# Mutating an antibody Fv against Gibberellin-regulated protein 13

Target, Gibberellin-regulated protein 13 from Arabidopsis thaliana: AHMHFLINVCAECETKSAIPPLLECGPRCGDRCSNTQYKKPCLFFCNKCCNKCLCVPPGTYGNKQVCPCYNNWKTKSGGPKCP

Starting Fv, with each chain numbered sequentially: VH: QVQLVQSGAEVKKPGSSVKVSCKASGYSSDYYLISWVRQAPGQGLEWMGRINTSSGATNYAQKFQGRVTITADKSTSTAYMELSSLRSEDTAVYYCAREDIPMQDEEEMEYWGQGTTVTVSS VL: QSVLTQPPSASGTPGQRVTISCSGSSSLSGIFLVNWYQQLPGTAPKLLIYDNNKRPRGVPDRFSGSKSGTSASLAISGLQSEDEADYYCAADLLSSATRVFGGGIKLTVL

All structures and binding outcomes here are a model's predictions, not measurements.

1. The first candidate carries heavy E99Y + light I31V + light L94Y. In the starting design, heavy E99 forms a salt bridge with target K52, light I31 rests on target F44, and light L94 lies against target N47 and N51. The predicted effect is strongly negative, so the starting design remains the current lead. The model cannot place this candidate reliably, leaving its contacts unknown. Losing the charge that pairs with target K52 is a plausible cost, but any of the mutations could contribute.

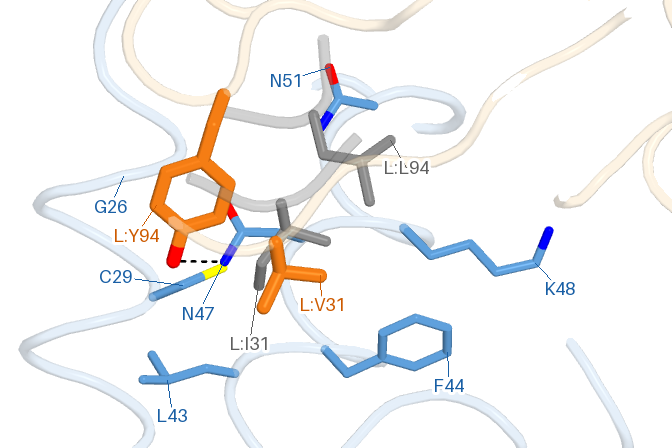
Light L94Y and light I31V near target F44, N47, K48 and N51, with old side chains in gray, new ones in orange and target residues in blue. Here and below, any dashes link polar atoms that lie close in one sampled model; the discussion ignores those that don't recur across predictions.

2. Heavy L33N + light R99H replaces a leucine that touches target K52 and L54, and an arginine whose positive charge sits near that same lysine. The candidate comes out slightly ahead in the prediction and becomes the current lead. Heavy N33 hydrogen-bonds to the backbone of target K52, while light H99 makes no lasting contact. Reduced charge repulsion may explain the gain, although neither mutation is tested alone.

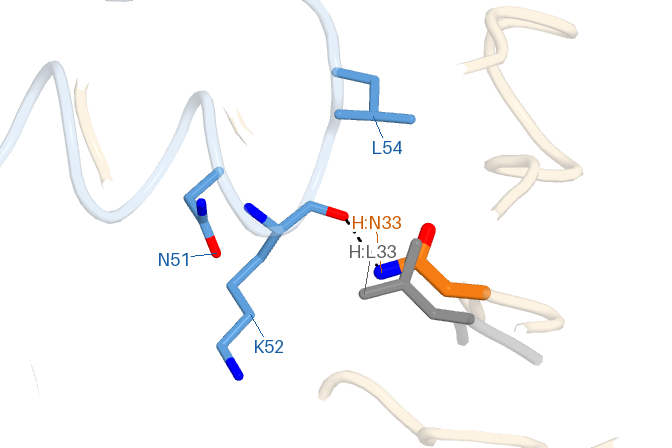
Heavy L33N beside target N51, K52 and L54.

3. Light L94Y alone changes a CDR-L3 leucine that packs against target N47, K48 and N51. The modelled interaction gets weaker, and the leucine stays. The tyrosine still touches both asparagines and bonds to the backbone of target K48, but light S95 loses its backbone hydrogen bond with target C25, and heavy I101 leaves target C69. The larger ring probably shifts how the Fv sits against this helix, which may also have hurt candidate 1.

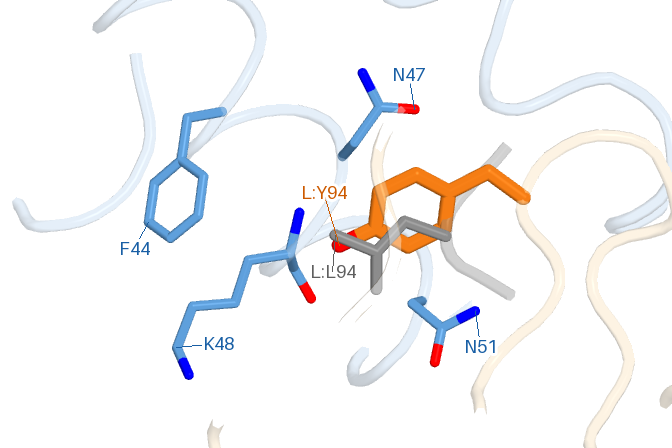
Light L94Y with target F44, N47, K48 and N51.

4. Next comes heavy N52L + heavy M103F + heavy E108L. Heavy N52 hydrogen-bonds to the backbone of target K52 and C53, heavy M103 shares a backbone hydrogen bond with target K74, and heavy E108 pairs with the charge of target K52. The combination is predicted to be neutral and is set aside. Heavy L52 meets target C53 and C69, and heavy F103 adds packing against target C69, N72 and W73, but the heavy E108 salt bridge is gone. Gains and losses may be cancelling.

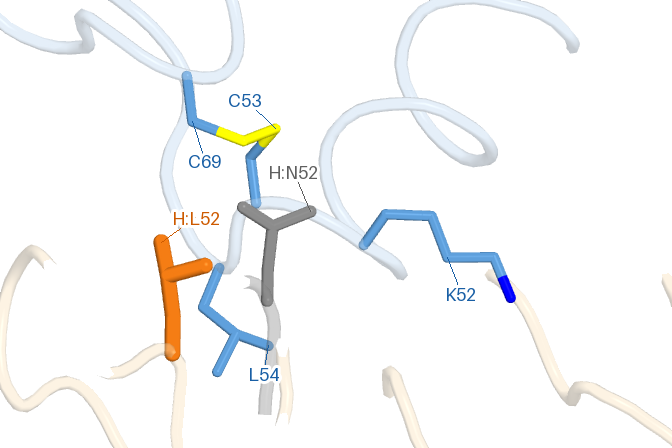
Heavy N52L among target K52, C53, L54 and C69.

5. Heavy Y31H + heavy P102F + light D92Y alters a tyrosine that packs against target P68, C69 and N72 and hydrogen-bonds to the last. The proline only grazes target W73, as the aspartate does target N51 and K52. This candidate is inferior by the score and is dropped. Heavy H31 loses target N72, and neither of the other new rings gains a firm contact. The salt bridge from heavy E99 to target K52 also disappears, so lost polar contacts are a likely cause.

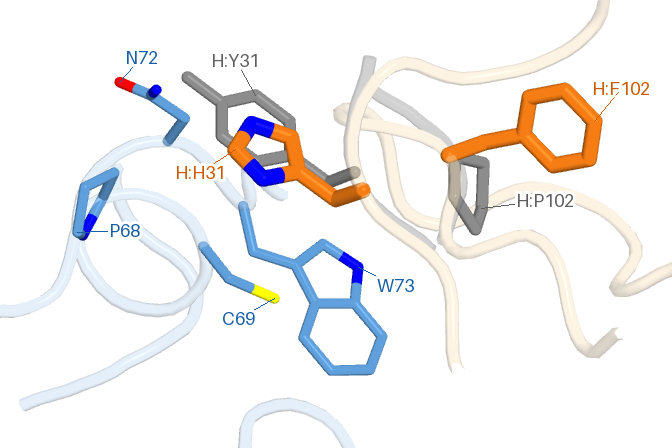
Heavy Y31H and heavy P102F with target P68, C69, N72 and W73.

6. Heavy Q104R + light D92E changes two residues with only faint contacts, the first with target K74 and the second with target N51 and K52. Predicted binding hardly moves, and the current lead stands. Both new side chains remain at the margin of contact, which probably explains the lack of effect.

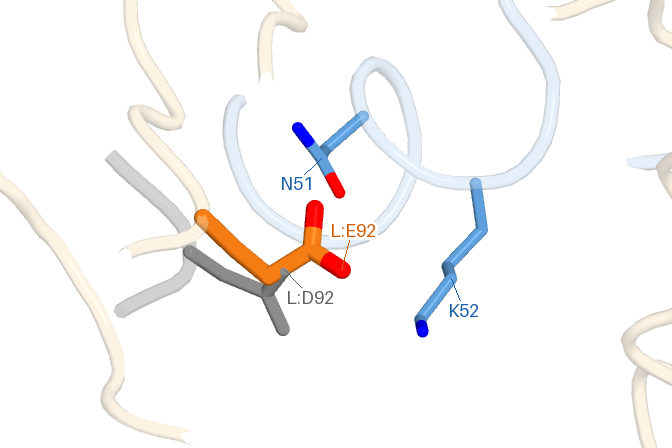
Light D92E near target N51 and K52.

7. Heavy N52H + heavy M103W + light L94F introduces aromatic rings in three loops. The old residues respectively bond to the backbone of target K52 and C53, bond to the backbone of target K74, and lie against target N47, K48 and N51. The candidate comes out far behind in the prediction and is discarded. Every ring finds something to pack against, yet hydrogen bonds from heavy Y31 to target N72 and from light S95 to target C25 are lost. The latter loss echoes candidate 3, suggesting that a ring at light 94 disturbs its neighbour.

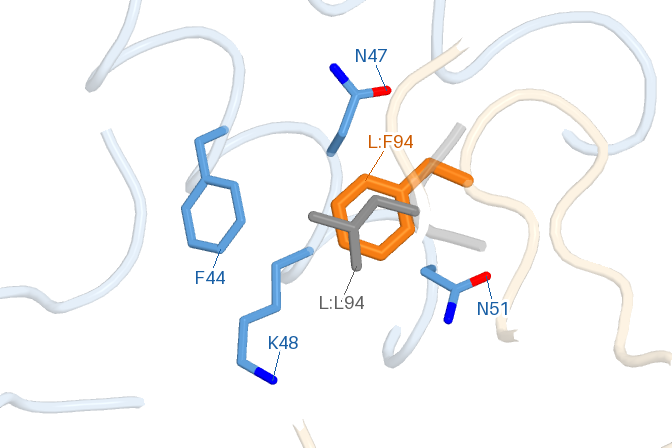
Light L94F with target F44, N47, K48 and N51.

8. Light D92E by itself lengthens the acidic side chain that skims target N51 and K52. The mutation is predicted to be neutral and is not kept. The glutamate touches the same residues just as lightly, so the extra reach apparently adds little in this setting.

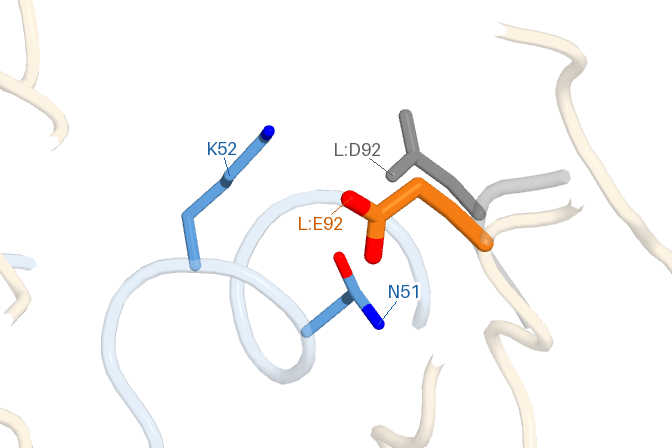
Light D92E beside target N51 and K52.

9. Heavy N52L alone removes the CDR-H2 asparagine that bonds to the backbone of target K52 and C53 and touches target C53 and L54. The modelled interaction gets stronger, making this the current lead. The leucine settles against target C53 and C69. Cysteines offer a fairly nonpolar surface, and covering it seems to be worth more than hydrogen bonds that water can also supply. The other mutations in candidate 4 apparently masked this benefit.

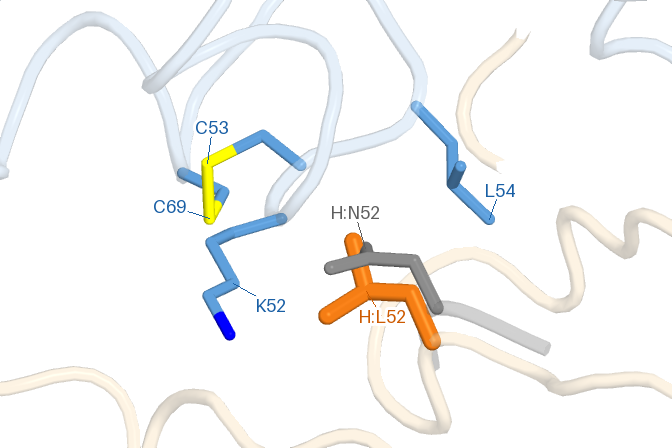
Heavy N52L with target K52, C53, L54 and C69.

10. In heavy N33Y + heavy M103L, the outgoing asparagine bonds to the backbone of target K52, while the methionine lies on target N72 and W73 and shares a backbone bond with target K74. The pair is predicted to be strongly deleterious, leaving the current lead unchanged. Heavy Y33 packs against target K52 without the hydrogen bond, heavy L103 retains only target N72, and heavy L52 loses target C69. The bulky tyrosine may be pushing nearby loops out of position.

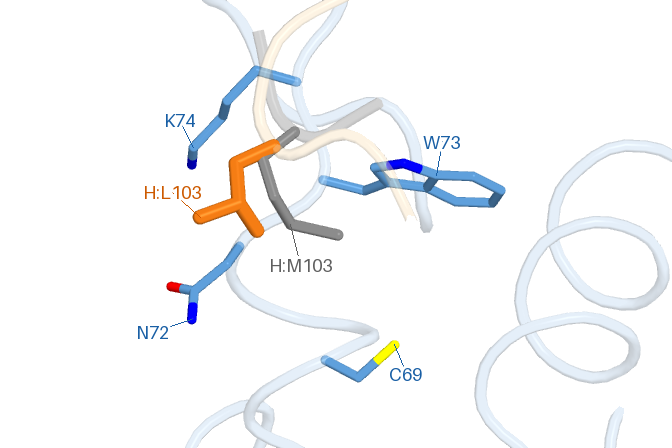
Heavy M103L near target C69, N72, W73 and K74.

11. Heavy M103L + light D92E + light S96T changes the same methionine along with two peripheral residues: light D92 near target N51 and K52, and light S96 near target L23. The candidate comes out level in the prediction and is not adopted. Heavy L103 keeps the backbone bond but loses its packing, light E92 forms a salt bridge with target K52, and light T96 touches target H4. The new contacts may simply offset the lost ones.

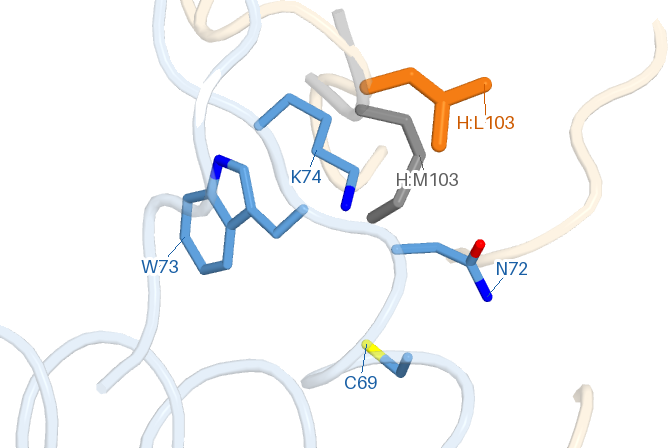
Heavy M103L beside target C69, N72, W73 and K74.

12. Heavy T58I replaces a CDR-H2 threonine that brushes target P21 and L54. The modelled interaction is about as strong as before, and the threonine stays. The isoleucine makes only glancing contact with those residues and target S17, so it probably buries too little surface to matter.

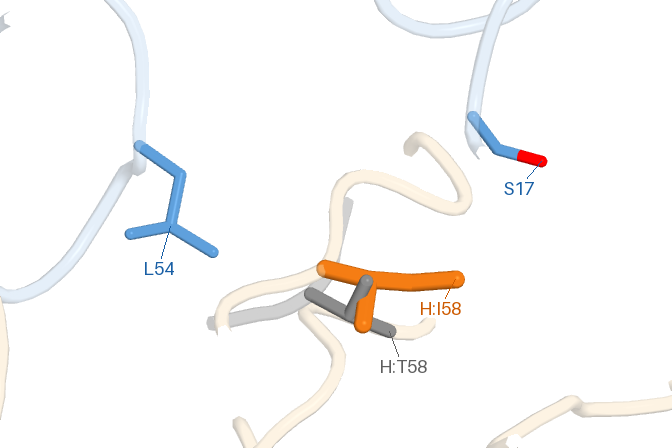
Heavy T58I with target S17 and L54.

13. Heavy M103L alone exchanges the methionine that contacts target N72, W73 and K74. The predicted effect is negligible, and the current lead is retained. The leucine gives up target W73 but holds target N72 and the backbone bond with target K74. Since this mutation is tolerated, the large drop in candidate 10 points to heavy N33Y, alone or in combination with it.

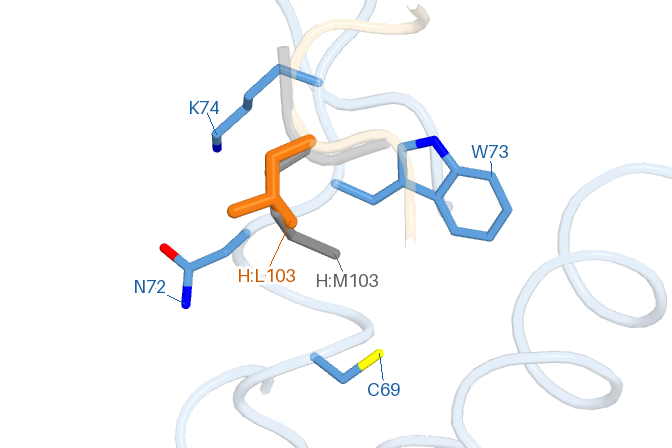
Heavy M103L with target C69, N72, W73 and K74.

14. The next candidate is heavy R50W + heavy D105Q + heavy E106H. In the current lead, the arginine lightly touches target N51 and L54, the aspartate grazes target K76, and the glutamate rests against that lysine. The result is far inferior by the score and is rejected. Heavy W50 packs against target N51, K52 and L54, but heavy Y31 and heavy N33 lose their hydrogen bonds, and heavy L52 leaves target C69. Crowding by the tryptophan and removal of two acids near a lysine are both plausible causes.

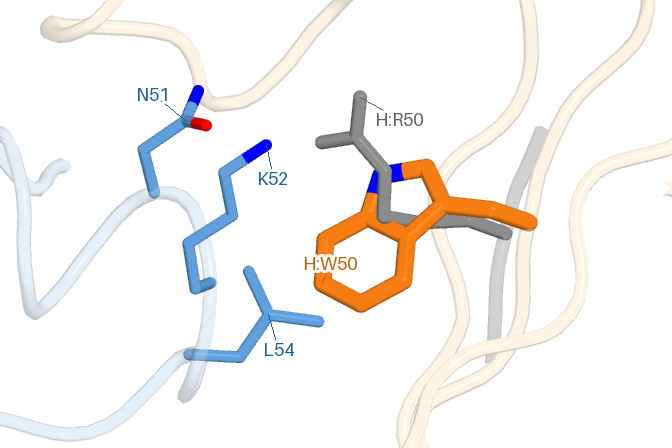
Heavy R50W among target N51, K52 and L54.

15. Heavy N33L + heavy E108L + light D92E restores the original leucine in place of the asparagine bonded to the target K52 backbone. It also removes a glutamate that bridges to target K48 and K52, and lengthens the aspartate near target N51 and K52. The predicted effect is positive, and the candidate becomes the current lead. Heavy L33 packs against target K52, light E92 forms a salt bridge with it, and heavy L108 has no stable contact. Light E92 may take over the charge pairing from heavy E108, which would fit its neutrality while that glutamate was present, but the individual contributions are not isolated.

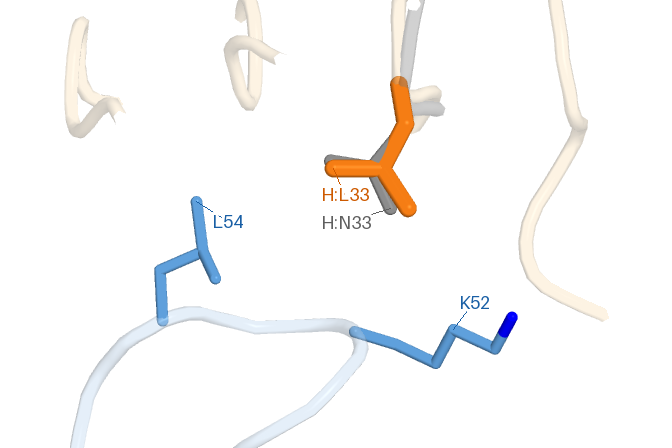
Heavy N33L beside target K52 and L54.

Candidate 15 is the best design overall, with a confidently modelled interface and far better predicted binding than the start. Its net mutations are heavy N52L + heavy E108L + light D92E + light R99H.

Final Fv: VH: QVQLVQSGAEVKKPGSSVKVSCKASGYSSDYYLISWVRQAPGQGLEWMGRILTSSGATNYAQKFQGRVTITADKSTSTAYMELSSLRSEDTAVYYCAREDIPMQDEELMEYWGQGTTVTVSS VL: QSVLTQPPSASGTPGQRVTISCSGSSSLSGIFLVNWYQQLPGTAPKLLIYDNNKRPRGVPDRFSGSKSGTSASLAISGLQSEDEADYYCAAELLSSATHVFGGGIKLTVL

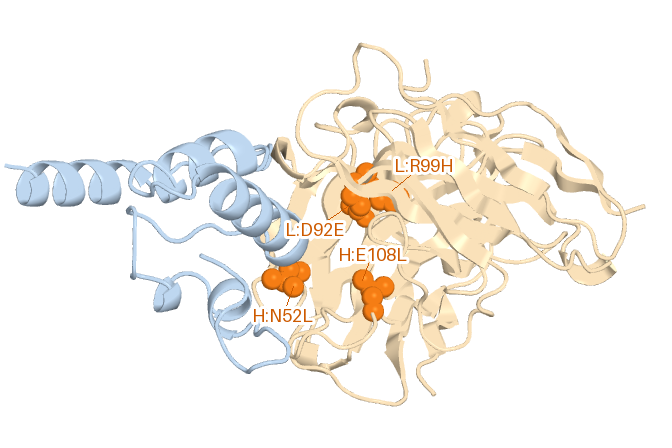
The whole final complex, with the target in pale blue, the binder in pale orange and side chains that differ from the start as orange spheres.

Against this target, the predictions favor surrounding target K52 with acids at heavy 99 and light 92 and aliphatic side chains at heavy 33 and 101, perhaps helped by removing the positive charge at light 99. Other target lysines also meet acids: K48 pairs with light D51, and K81 with heavy D105. The clearest single gain is leucine at heavy 52, against target C53 and C69. The favored design keeps tyrosine at heavy 31 for target P68, C69 and N72, and the backbone bond from heavy 103 to target K74, where methionine or leucine serves. Aliphatic residues at light 31, 33 and 94 cover the target helix from F44 to N51, while light S95 bonds to the backbone of target C25 and G26.

The predictions disfavor tyrosine at light 94 and, on the less certain evidence of combined mutations, phenylalanine there and large rings at heavy 33, 50 and 99. Where such rings can be placed, they find contacts of their own, but established contacts nearby tend to be lost.